# Tuning a helical minibinder against a GGDEF domain-containing protein

The target, a GGDEF domain-containing protein: MSEYRPISQLPWQVTEDEFLEEARGVGPGGACCAFVIDVSIPQSARSGYAALVIAYARADEPVCIQPDGSAILLVRDGGADAGRVVARRILDQMRRLALDQTLHAAVVPIAADPATAMSDARAAAEAAAPGTIPGSGPSPG

The starting design, a 77-residue minibinder: SGKLKEKAEAILEEGKEEAKNIDNSPEEAKALIKDKIDEFIEVVEDDDDLDDDEKAFVVEAIGSFIAYVQDRMKKKQ

Structure prediction before any mutation:
Amino acid sequence: MSEYRPISQLPWQVTEDEFLEEARGVGPGGACCAFVIDVSIPQSARSGYAALVIAYARADEPVCIQPDGSAILLVRDGGADAGRVVARRILDQMRRLALDQTLHAAVVPIAADPATAMSDARAAAEAAAPGTIPGSGPSPG
Amino acid sequence: SGKLKEKAEAILEEGKEEAKNIDNSPEEAKALIKDKIDEFIEVVEDDDDLDDDEKAFVVEAIGSFIAYVQDRMKKKQ
Repeated sequence: MSEYRPISQLPWQVTEDEFLEEARGVGPGGACCAFVIDVSIPQSARSGYAALVIAYARADEPVCIQPDGSAILLVRDGGADAGRVVARRILDQMRRLALDQTLHAAVVPIAADPATAMSDARAAAEAAAPGTIPGSGPSPG
Repeated sequence: SGKLKEKAEAILEEGKEEAKNIDNSPEEAKALIKDKIDEFIEVVEDDDDLDDDEKAFVVEAIGSFIAYVQDRMKKKQ
């Protein structure tokens, strides 16, 4: 008997359509943070990664979960700079569970089209070294 | 390392028992989830030698626990 849940039923997430509607309302002052799960991670563990991103997101940070368990998070203000702070916060929590080296992150500012920002953030995360955030300086100490 | 899986299962089962006492409160549910995640963190931090199988097991346990809490909350369903 499987104890795993379908990724689309994880708590406190939004649908892609809901995410895009929120992002459209936010506009260019927002950003998309993507958290892509490493390809080596088996399907059975992917819902746990998704659940963790959702659990660490704040109430004003909507999360959309993609079919492979990867997460897109909406940052409402402060653009890519604020987005990198949010992504660092979440990666730091994942590091405490020794999961940061299997999670790829990237941040893209929302320009004219939130759907493009979502796609670009995912692509950038896929290309990023795990546990890092492209464009970030040294971690705050 | 074999003891890591036993500890993770114990945290999962304890968390399920504690979830029975949540009175359909999103705040209590989130607090319980964060408390149990902190317990999982302690287990992981006590073991410097996690392999990929152990990491997968821990994250599967966390996901199972959070899904269990969701099922009990009856949120939007």

The binder presents its second and third helices to a largely hydrophobic site. The target's helix bearing Ser44, Ala45, Gly48, Tyr49 and Leu52 runs through the middle. Target Arg96, Leu97 and Leu99 lie on one side, and an N-terminal loop carrying Arg5, Pro11 and Trp12 lies on the other.

All structures and binding outcomes here are computed predictions, not measurements. Each step mutates the working design, the best so far, and is compared with it.

## Step 1: Val59Leu and Gln70Met

If Val59Leu and Gln70Met are made, predicted binding is poorer. Both sit on binder helix 3. Leu59 meets the same target residues as valine: Ala45, Gly48, Tyr49 and Leu99. Met70 gives up glutamine's hydrogen bond to the target's Gln9 backbone and lies against Pro11, Trp12 and Ile54. Neither can be blamed separately, and the starting design stays.

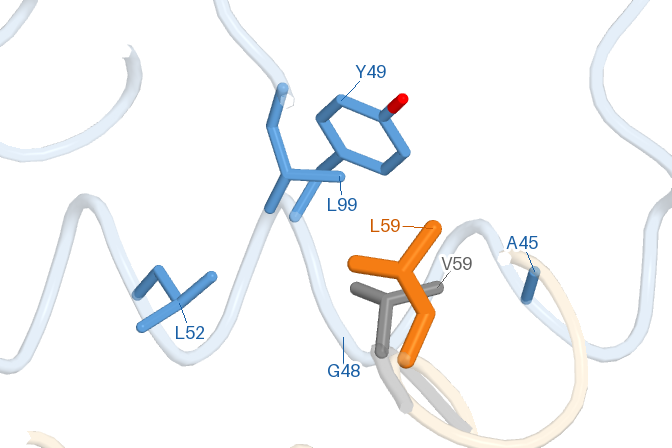
Val59Leu beside target Ala45, Gly48, Tyr49 and Leu99, with the old side chain gray, the new one orange and target residues blue. Throughout, dashed lines are the polar contacts of just the one model drawn; the discussion ignores those that don't recur across predictions.

## Step 2: Glu9Thr and Gln70Met

From what the model says, Glu9Thr with Gln70Met likely enhances binding. Binder position 9, on helix 1, has no steady target contact before or after. The pose shifts, and position 70 trades its hydrogen bond and its contacts with target Leu10 and Pro11 for Trp12. A flexible, nonpolar methionine plausibly suits that aromatic ring, though the threonine may also contribute. Both mutations enter the working design.

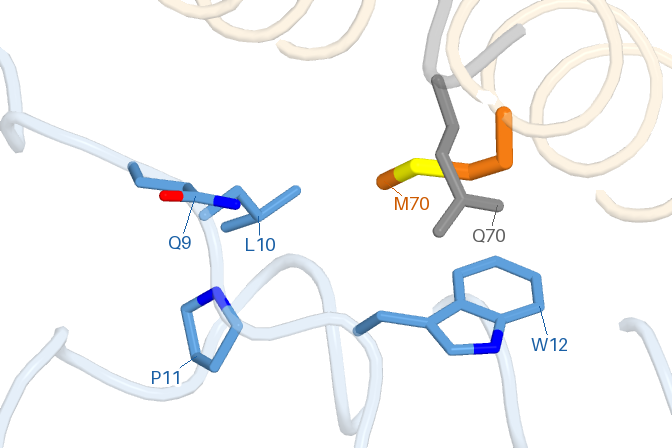
Gln70Met beside target Gln9, Leu10, Pro11 and Trp12.

## Step 3: Lys30Arg and Val59Leu

Applied to this binder, Lys30Arg with Val59Leu is predicted to be strongly detrimental. On binder helix 2, Arg30 hydrogen-bonds to the target's Ala57 backbone, where lysine had no steady partner. Leu59 keeps valine's neighbors, but binder Glu60 no longer rests against target Ser44. The new hydrogen bond does not rescue the pair, which is dropped.

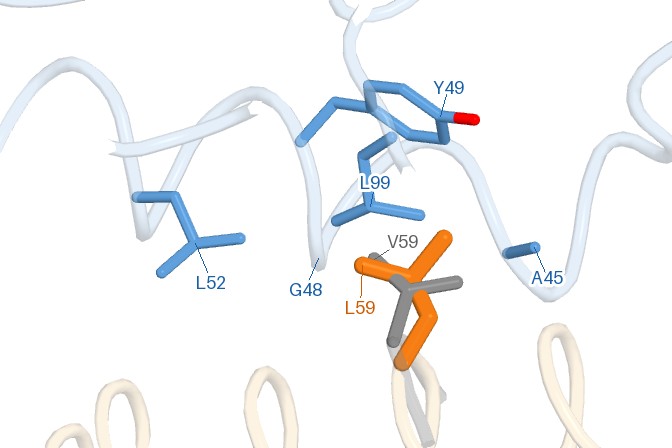
Val59Leu among target Ala45, Gly48, Tyr49, Leu52 and Leu99.

## Step 4: Val59Leu

With Val59Leu alone, the modelled association seems to deteriorate sharply. Leucine touches the same target residues, yet the pose shifts: binder Glu60 loses target Ala45, while binder Lys30 gains target Trp12 and the Ile54 backbone. I infer that valine already fills the hollow over target Gly48, and that a longer side chain nudges the helix away. Valine stays.

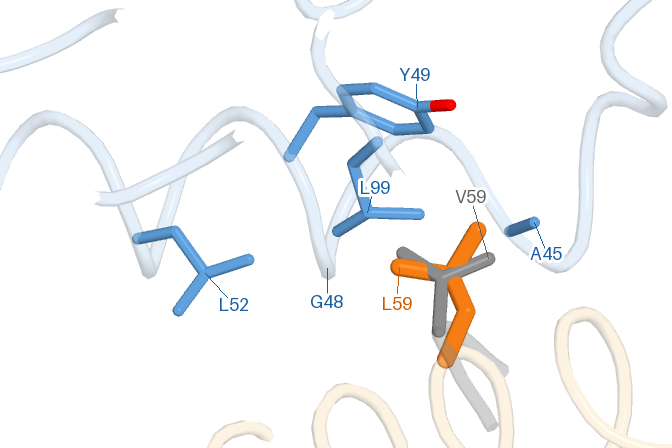
Val59Leu with target Ala45, Gly48, Tyr49, Leu52 and Leu99.

## Step 5: Pro26Gly and Ile37Leu

It seems that Pro26Gly and Ile37Leu, placed in the working design, favor predicted binding. Both belong to binder helix 2, where position 26 has no steady target contact either way. Leu37 lies against target Leu52 and Tyr56, as isoleucine did, and its different branching may fit them better. Elsewhere, binder Lys30 settles against target Trp12 and binder Asp71 against target Arg5, although binder Lys74 also brings a like charge near that arginine. Both mutations are kept.

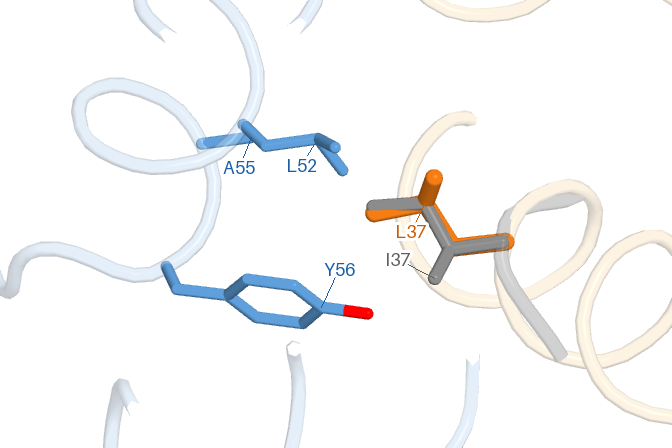
Ile37Leu beside target Leu52, Ala55 and Tyr56, with the old binder superposed on the new pose.

## Step 6: Val59Leu

If Val59Leu is made in this updated background, predicted binding is much poorer. Leucine loses valine's contact with target Leu99, and binder Glu60 lets go of target Ser44 and Ala45, hydrogen bond included. Extra bulk again appears to unseat the neighboring residue, so valine remains.

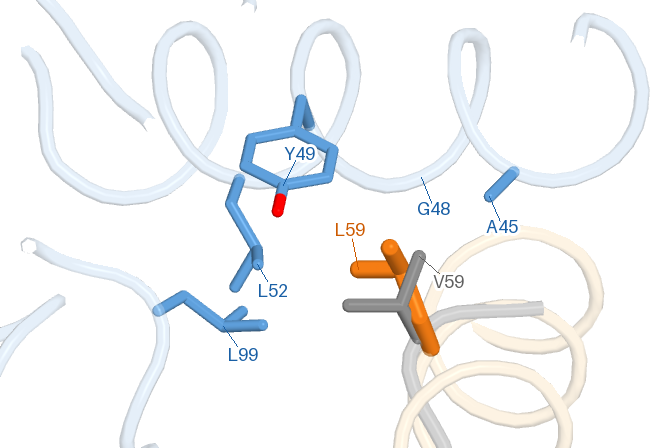
Val59Leu surrounded by target Ala45, Gly48, Tyr49, Leu52 and Leu99.

## Step 7: Ile33Trp and Glu45Gln

From what the model says, Ile33Trp with Glu45Gln likely diminishes binding severely. Beforehand, on binder helix 2, Ile33 only grazes target Ala55, and Glu45 forms a salt bridge with target Arg96. The mutant cannot be placed reliably, so its contacts are unknown. Tryptophan may be too large, and glutamine lacks the charge for the bridge, but either could be responsible. Neither is kept.

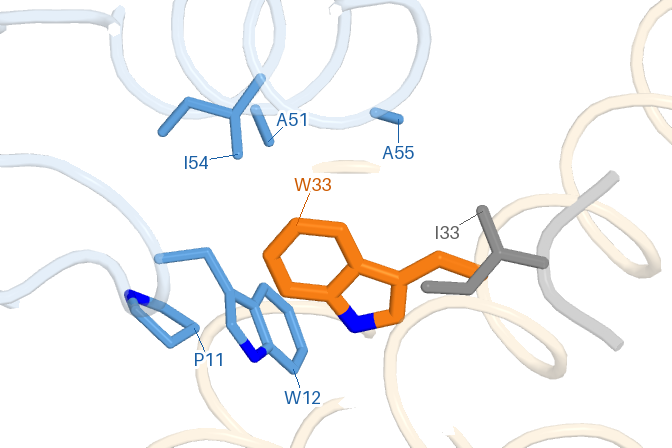
Ile33Trp near target Pro11, Trp12, Ala51, Ile54 and Ala55.

## Step 8: Met70Val and Asp71Ser

Applied to the working design, Met70Val with Asp71Ser is predicted to be very detrimental. Binder Met70 by now spans target Pro11, Trp12 and Ile54, whereas valine reaches only Pro11. Ser71 loses aspartate's salt bridge with target Arg5 and finds no replacement. Binder Lys74 leaves Arg5's vicinity, but shortening both side chains probably costs more than that relief is worth. The pair is dropped.

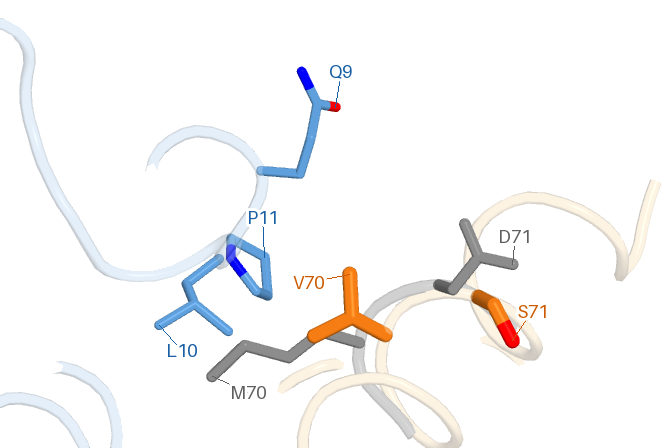
Met70Val and Asp71Ser beside target Gln9, Leu10 and Pro11, with the old binder superposed on the new pose.

## Step 9: Ile41Asp and Val59Asn

With Ile41Asp and Val59Asn, the predicted association seems to weaken greatly, and no trustworthy pose emerges. Binder Ile41, on helix 2, normally lies against target Arg96 and Leu97, while binder Val59 fills the hollow over target Gly48. Burying polar groups in these spots would strip them of water, a plausible cost that cannot be divided between the two. Both are discarded.

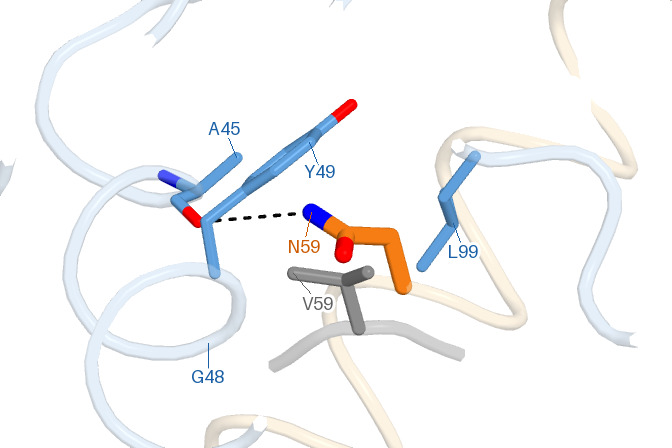
Val59Asn near target Ala45, Gly48, Tyr49 and Leu99.

## Step 10: Glu45Met

It seems that Glu45Met, placed in the working design, is highly unfavorable to predicted binding. The salt bridge to target Arg96 gives way to a glancing contact. Methionine has the reach but no charge, so this single mutation argues that the ion pair matters. The binder keeps its glutamate.

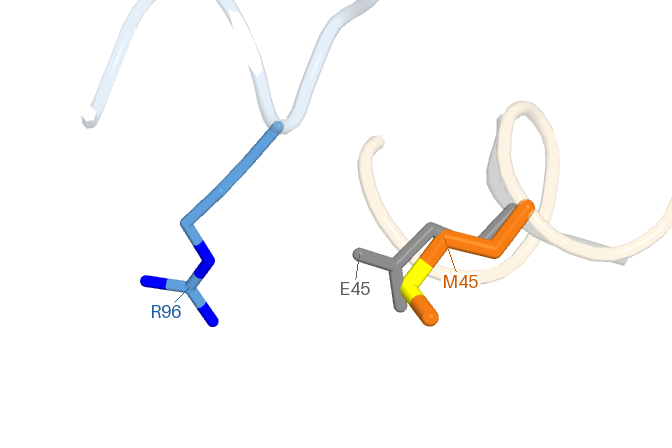
Glu45Met beside target Arg96.

## Step 11: Ala56Asn

If Ala56Asn is made, predicted binding is better. On binder helix 3, alanine has no steady target contact, whereas asparagine reaches target Pro42 and Ala45. It probably helps by extending the interface at an edge where an amide can stay partly solvated. Binder Asp71 loosens its contact with target Arg5, but the mutation is carried forward.

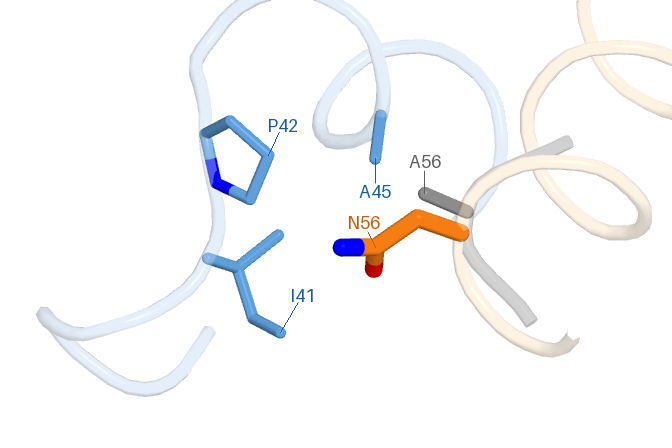
Ala56Asn beside target Ile41, Pro42 and Ala45.

## Step 12: Ile41Ala and Val59Leu

From what the model says, Ile41Ala with Val59Leu likely diminishes binding a great deal. Binder Ala41 still touches target Arg96 but falls short of Leu97, and binder Leu59 again loses target Leu99. A new salt bridge from binder Asp38 to target Arg96 does not compensate. Since Val59Leu is costly by itself, the alanine's share is unclear. Neither is retained.

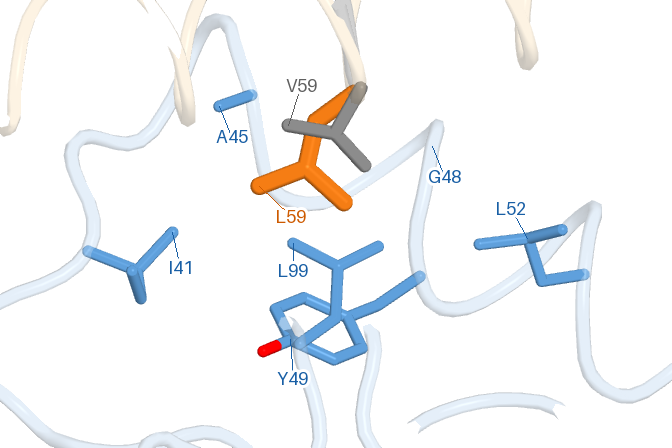
Val59Leu among target Ile41, Ala45, Gly48, Tyr49, Leu52 and Leu99.

## Step 13: Val58Leu and Asp71Glu

Applied to this binder, Val58Leu with Asp71Glu is predicted to be roughly neutral. On binder helix 3, Leu58 brushes target Leu97, where valine had no steady contact, and position 71 swaps a faint touch on target Arg5 for one on Pro11. Binder Ile66 and Met70 gain target Leu52 and Ile54, respectively, without evident benefit. The working design is unchanged.

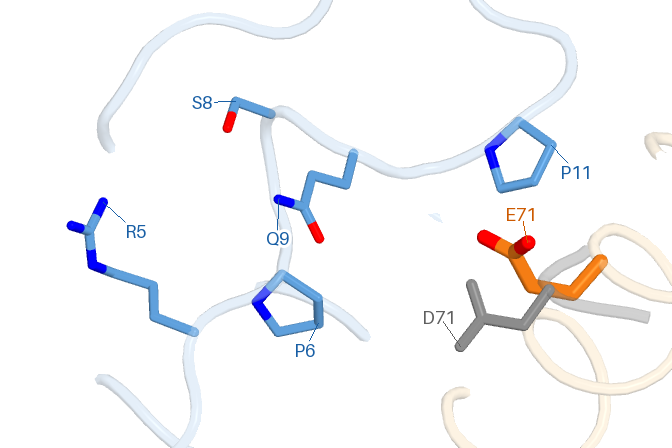
Asp71Glu near target Arg5, Pro6, Gln9 and Pro11.

## Step 14: Ile62Met and Lys74Gln

With Ile62Met and Lys74Gln, the modelled association seems to deteriorate. On binder helix 3, Met62 sits against target Leu52 and Leu97 just as isoleucine does, and Gln74 skims target Pro11, where lysine had no steady contact. Binder Ile66 also gains target Leu52. These contacts do not explain the loss, though methionine may pay for its greater flexibility. Both are dropped.

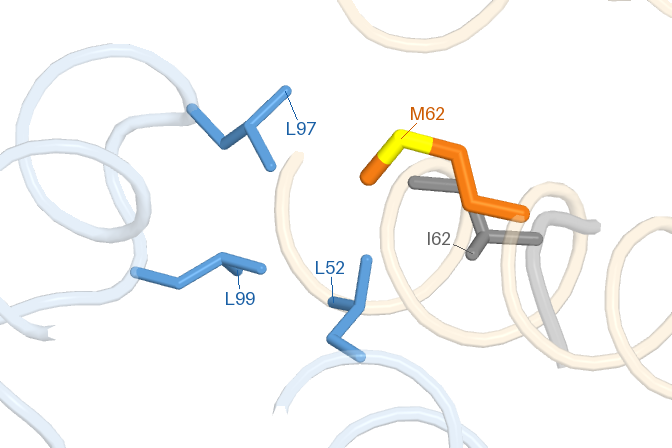
Ile62Met beside target Leu52, Leu97 and Leu99.

## Step 15: Lys55Gln

It seems that Lys55Gln, placed in the working design, makes little difference to predicted binding. On binder helix 3, lysine only grazes target Ala98 and Leu99, while glutamine hydrogen-bonds to the Ala98 backbone and leans on Leu99. A hydrogen bond at the rim may merely replace one with water. Lysine stays.

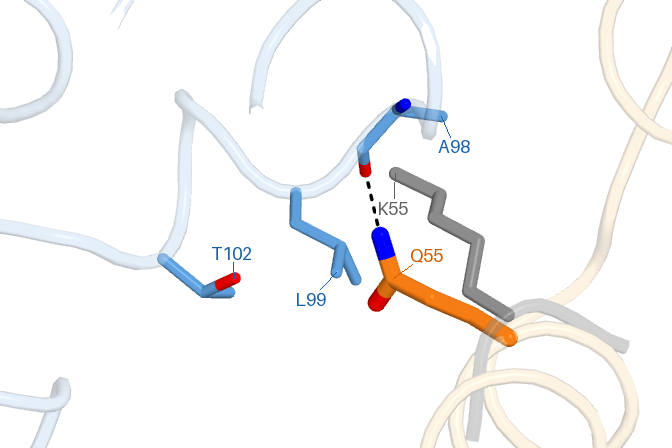
Lys55Gln near target Ala98, Leu99 and Thr102.

## Step 16: Gly63Ala

If Gly63Ala is made, predicted binding is poorer. Glycine on binder helix 3 lightly touches target Gly48 and Ala51. Alanine instead grazes target Ser47 and Gly48, and binder Lys30 loses target Trp12. Alanine usually stabilizes a helix, but here even a methyl group may hinder the close approach of binder and target. Glycine is retained.

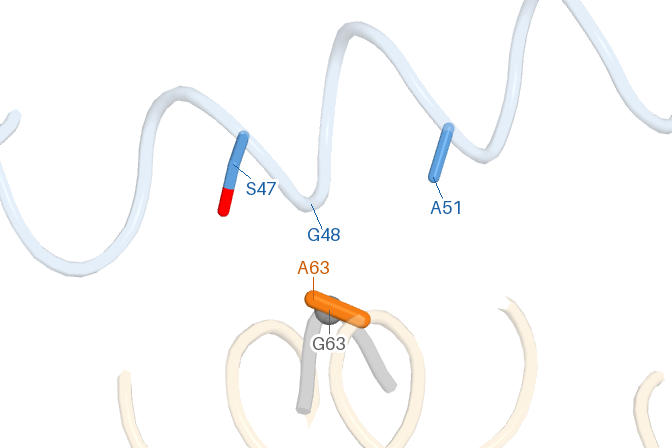
Gly63Ala facing target Ser47, Gly48 and Ala51.

## Step 17: Gly26Pro

From what the model says, Gly26Pro likely has little effect on binding. Neither residue makes steady contact with the target. Because this reverses half of step 5, it suggests that Ile37Leu supplied that gain, although the background now includes binder Asn56. Glycine stays.

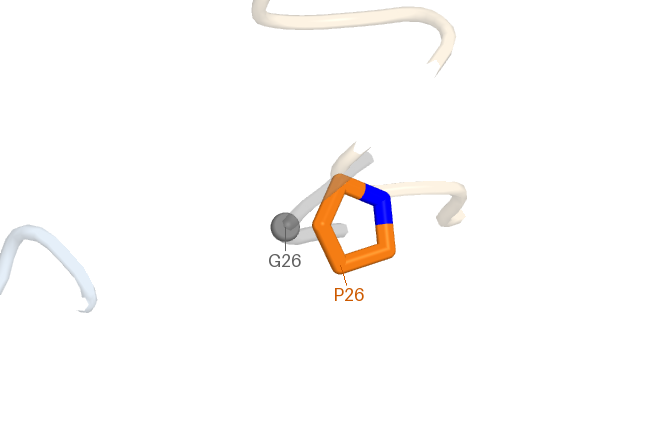
Gly26Pro, with no target residue close enough to draw.

## Step 18: Glu45Ala and Glu60Pro

Applied to this binder, Glu45Ala with Glu60Pro is predicted to be strongly detrimental. Binder Ala45 loses the salt bridge to target Arg96. Binder Pro60 still touches target Ser44 and Ala45 but forfeits the hydrogen bond to the serine, and may distort helix 3. The pose shifts, pulling binder Val44 and Ile62 off target Leu97, and new contacts from binder Phe40, Leu50 and Lys55 do not make up the difference. Neither mutation is kept.

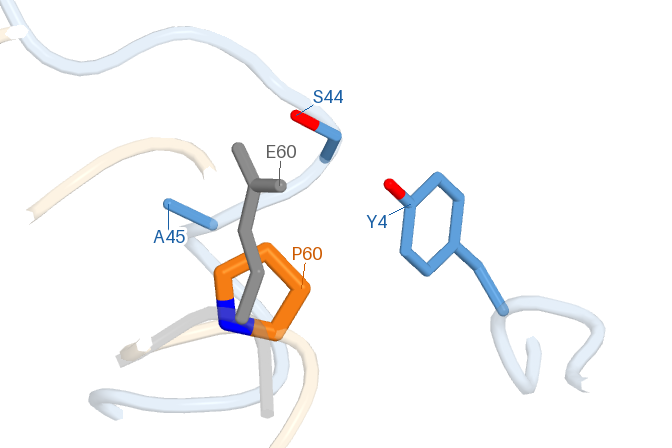
Glu60Pro near target Tyr4, Ser44 and Ala45.

## The resulting design

The best design comes from step 11 and carries Glu9Thr, Pro26Gly, Ile37Leu, Ala56Asn and Gln70Met. It is predicted to bind far better than the start, with a confidently modelled interface.

Its sequence: SGKLKEKATAILEEGKEEAKNIDNSGEEAKALIKDKLDEFIEVVEDDDDLDDDEKNFVVEAIGSFIAYVMDRMKKKQ

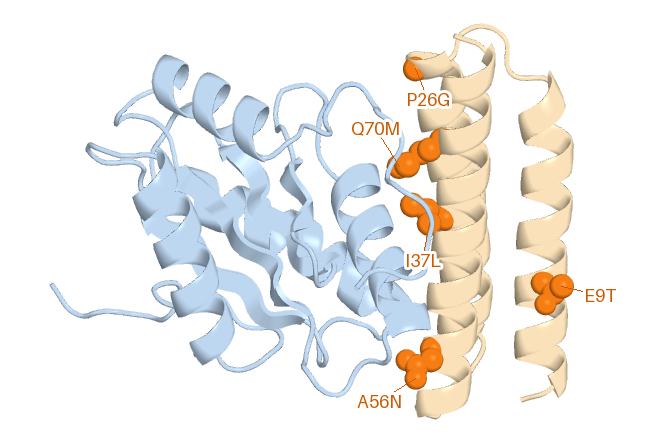
The whole final complex, with the target pale blue, the binder pale orange and side chains that differ from the start as orange spheres.

## What this target wants

The predictions favor a closely fitted hydrophobic center. Binder position 59 suits valine over target Gly48, and position 63 suits glycine; leucine and alanine, respectively, are best avoided. Leucine at binder position 37 covers target Leu52 and Tyr56, while binder Ile41, Val44 and Ile62 gather around target Leu97, and binder Ile66 meets target Ala51.

At the edges, the predictions favor binder Glu45 paired with target Arg96, since every variant lacking that charge fares much worse. They also favor binder Asn56 against target Pro42 and Ala45. In the final model, binder Glu60 hydrogen-bonds to target Ser44, and binder Lys30 lies against target Trp12 while bonding to the Ala55 and Ala57 backbone. Methionine at binder position 70 looks useful, though it is never tested alone and its contacts vary.

Polar groups in the center and proline at binder position 60 look risky, on the evidence of paired mutations only. Extra contacts at the rim do not reliably improve predicted binding, so the central fit and the salt bridge come first.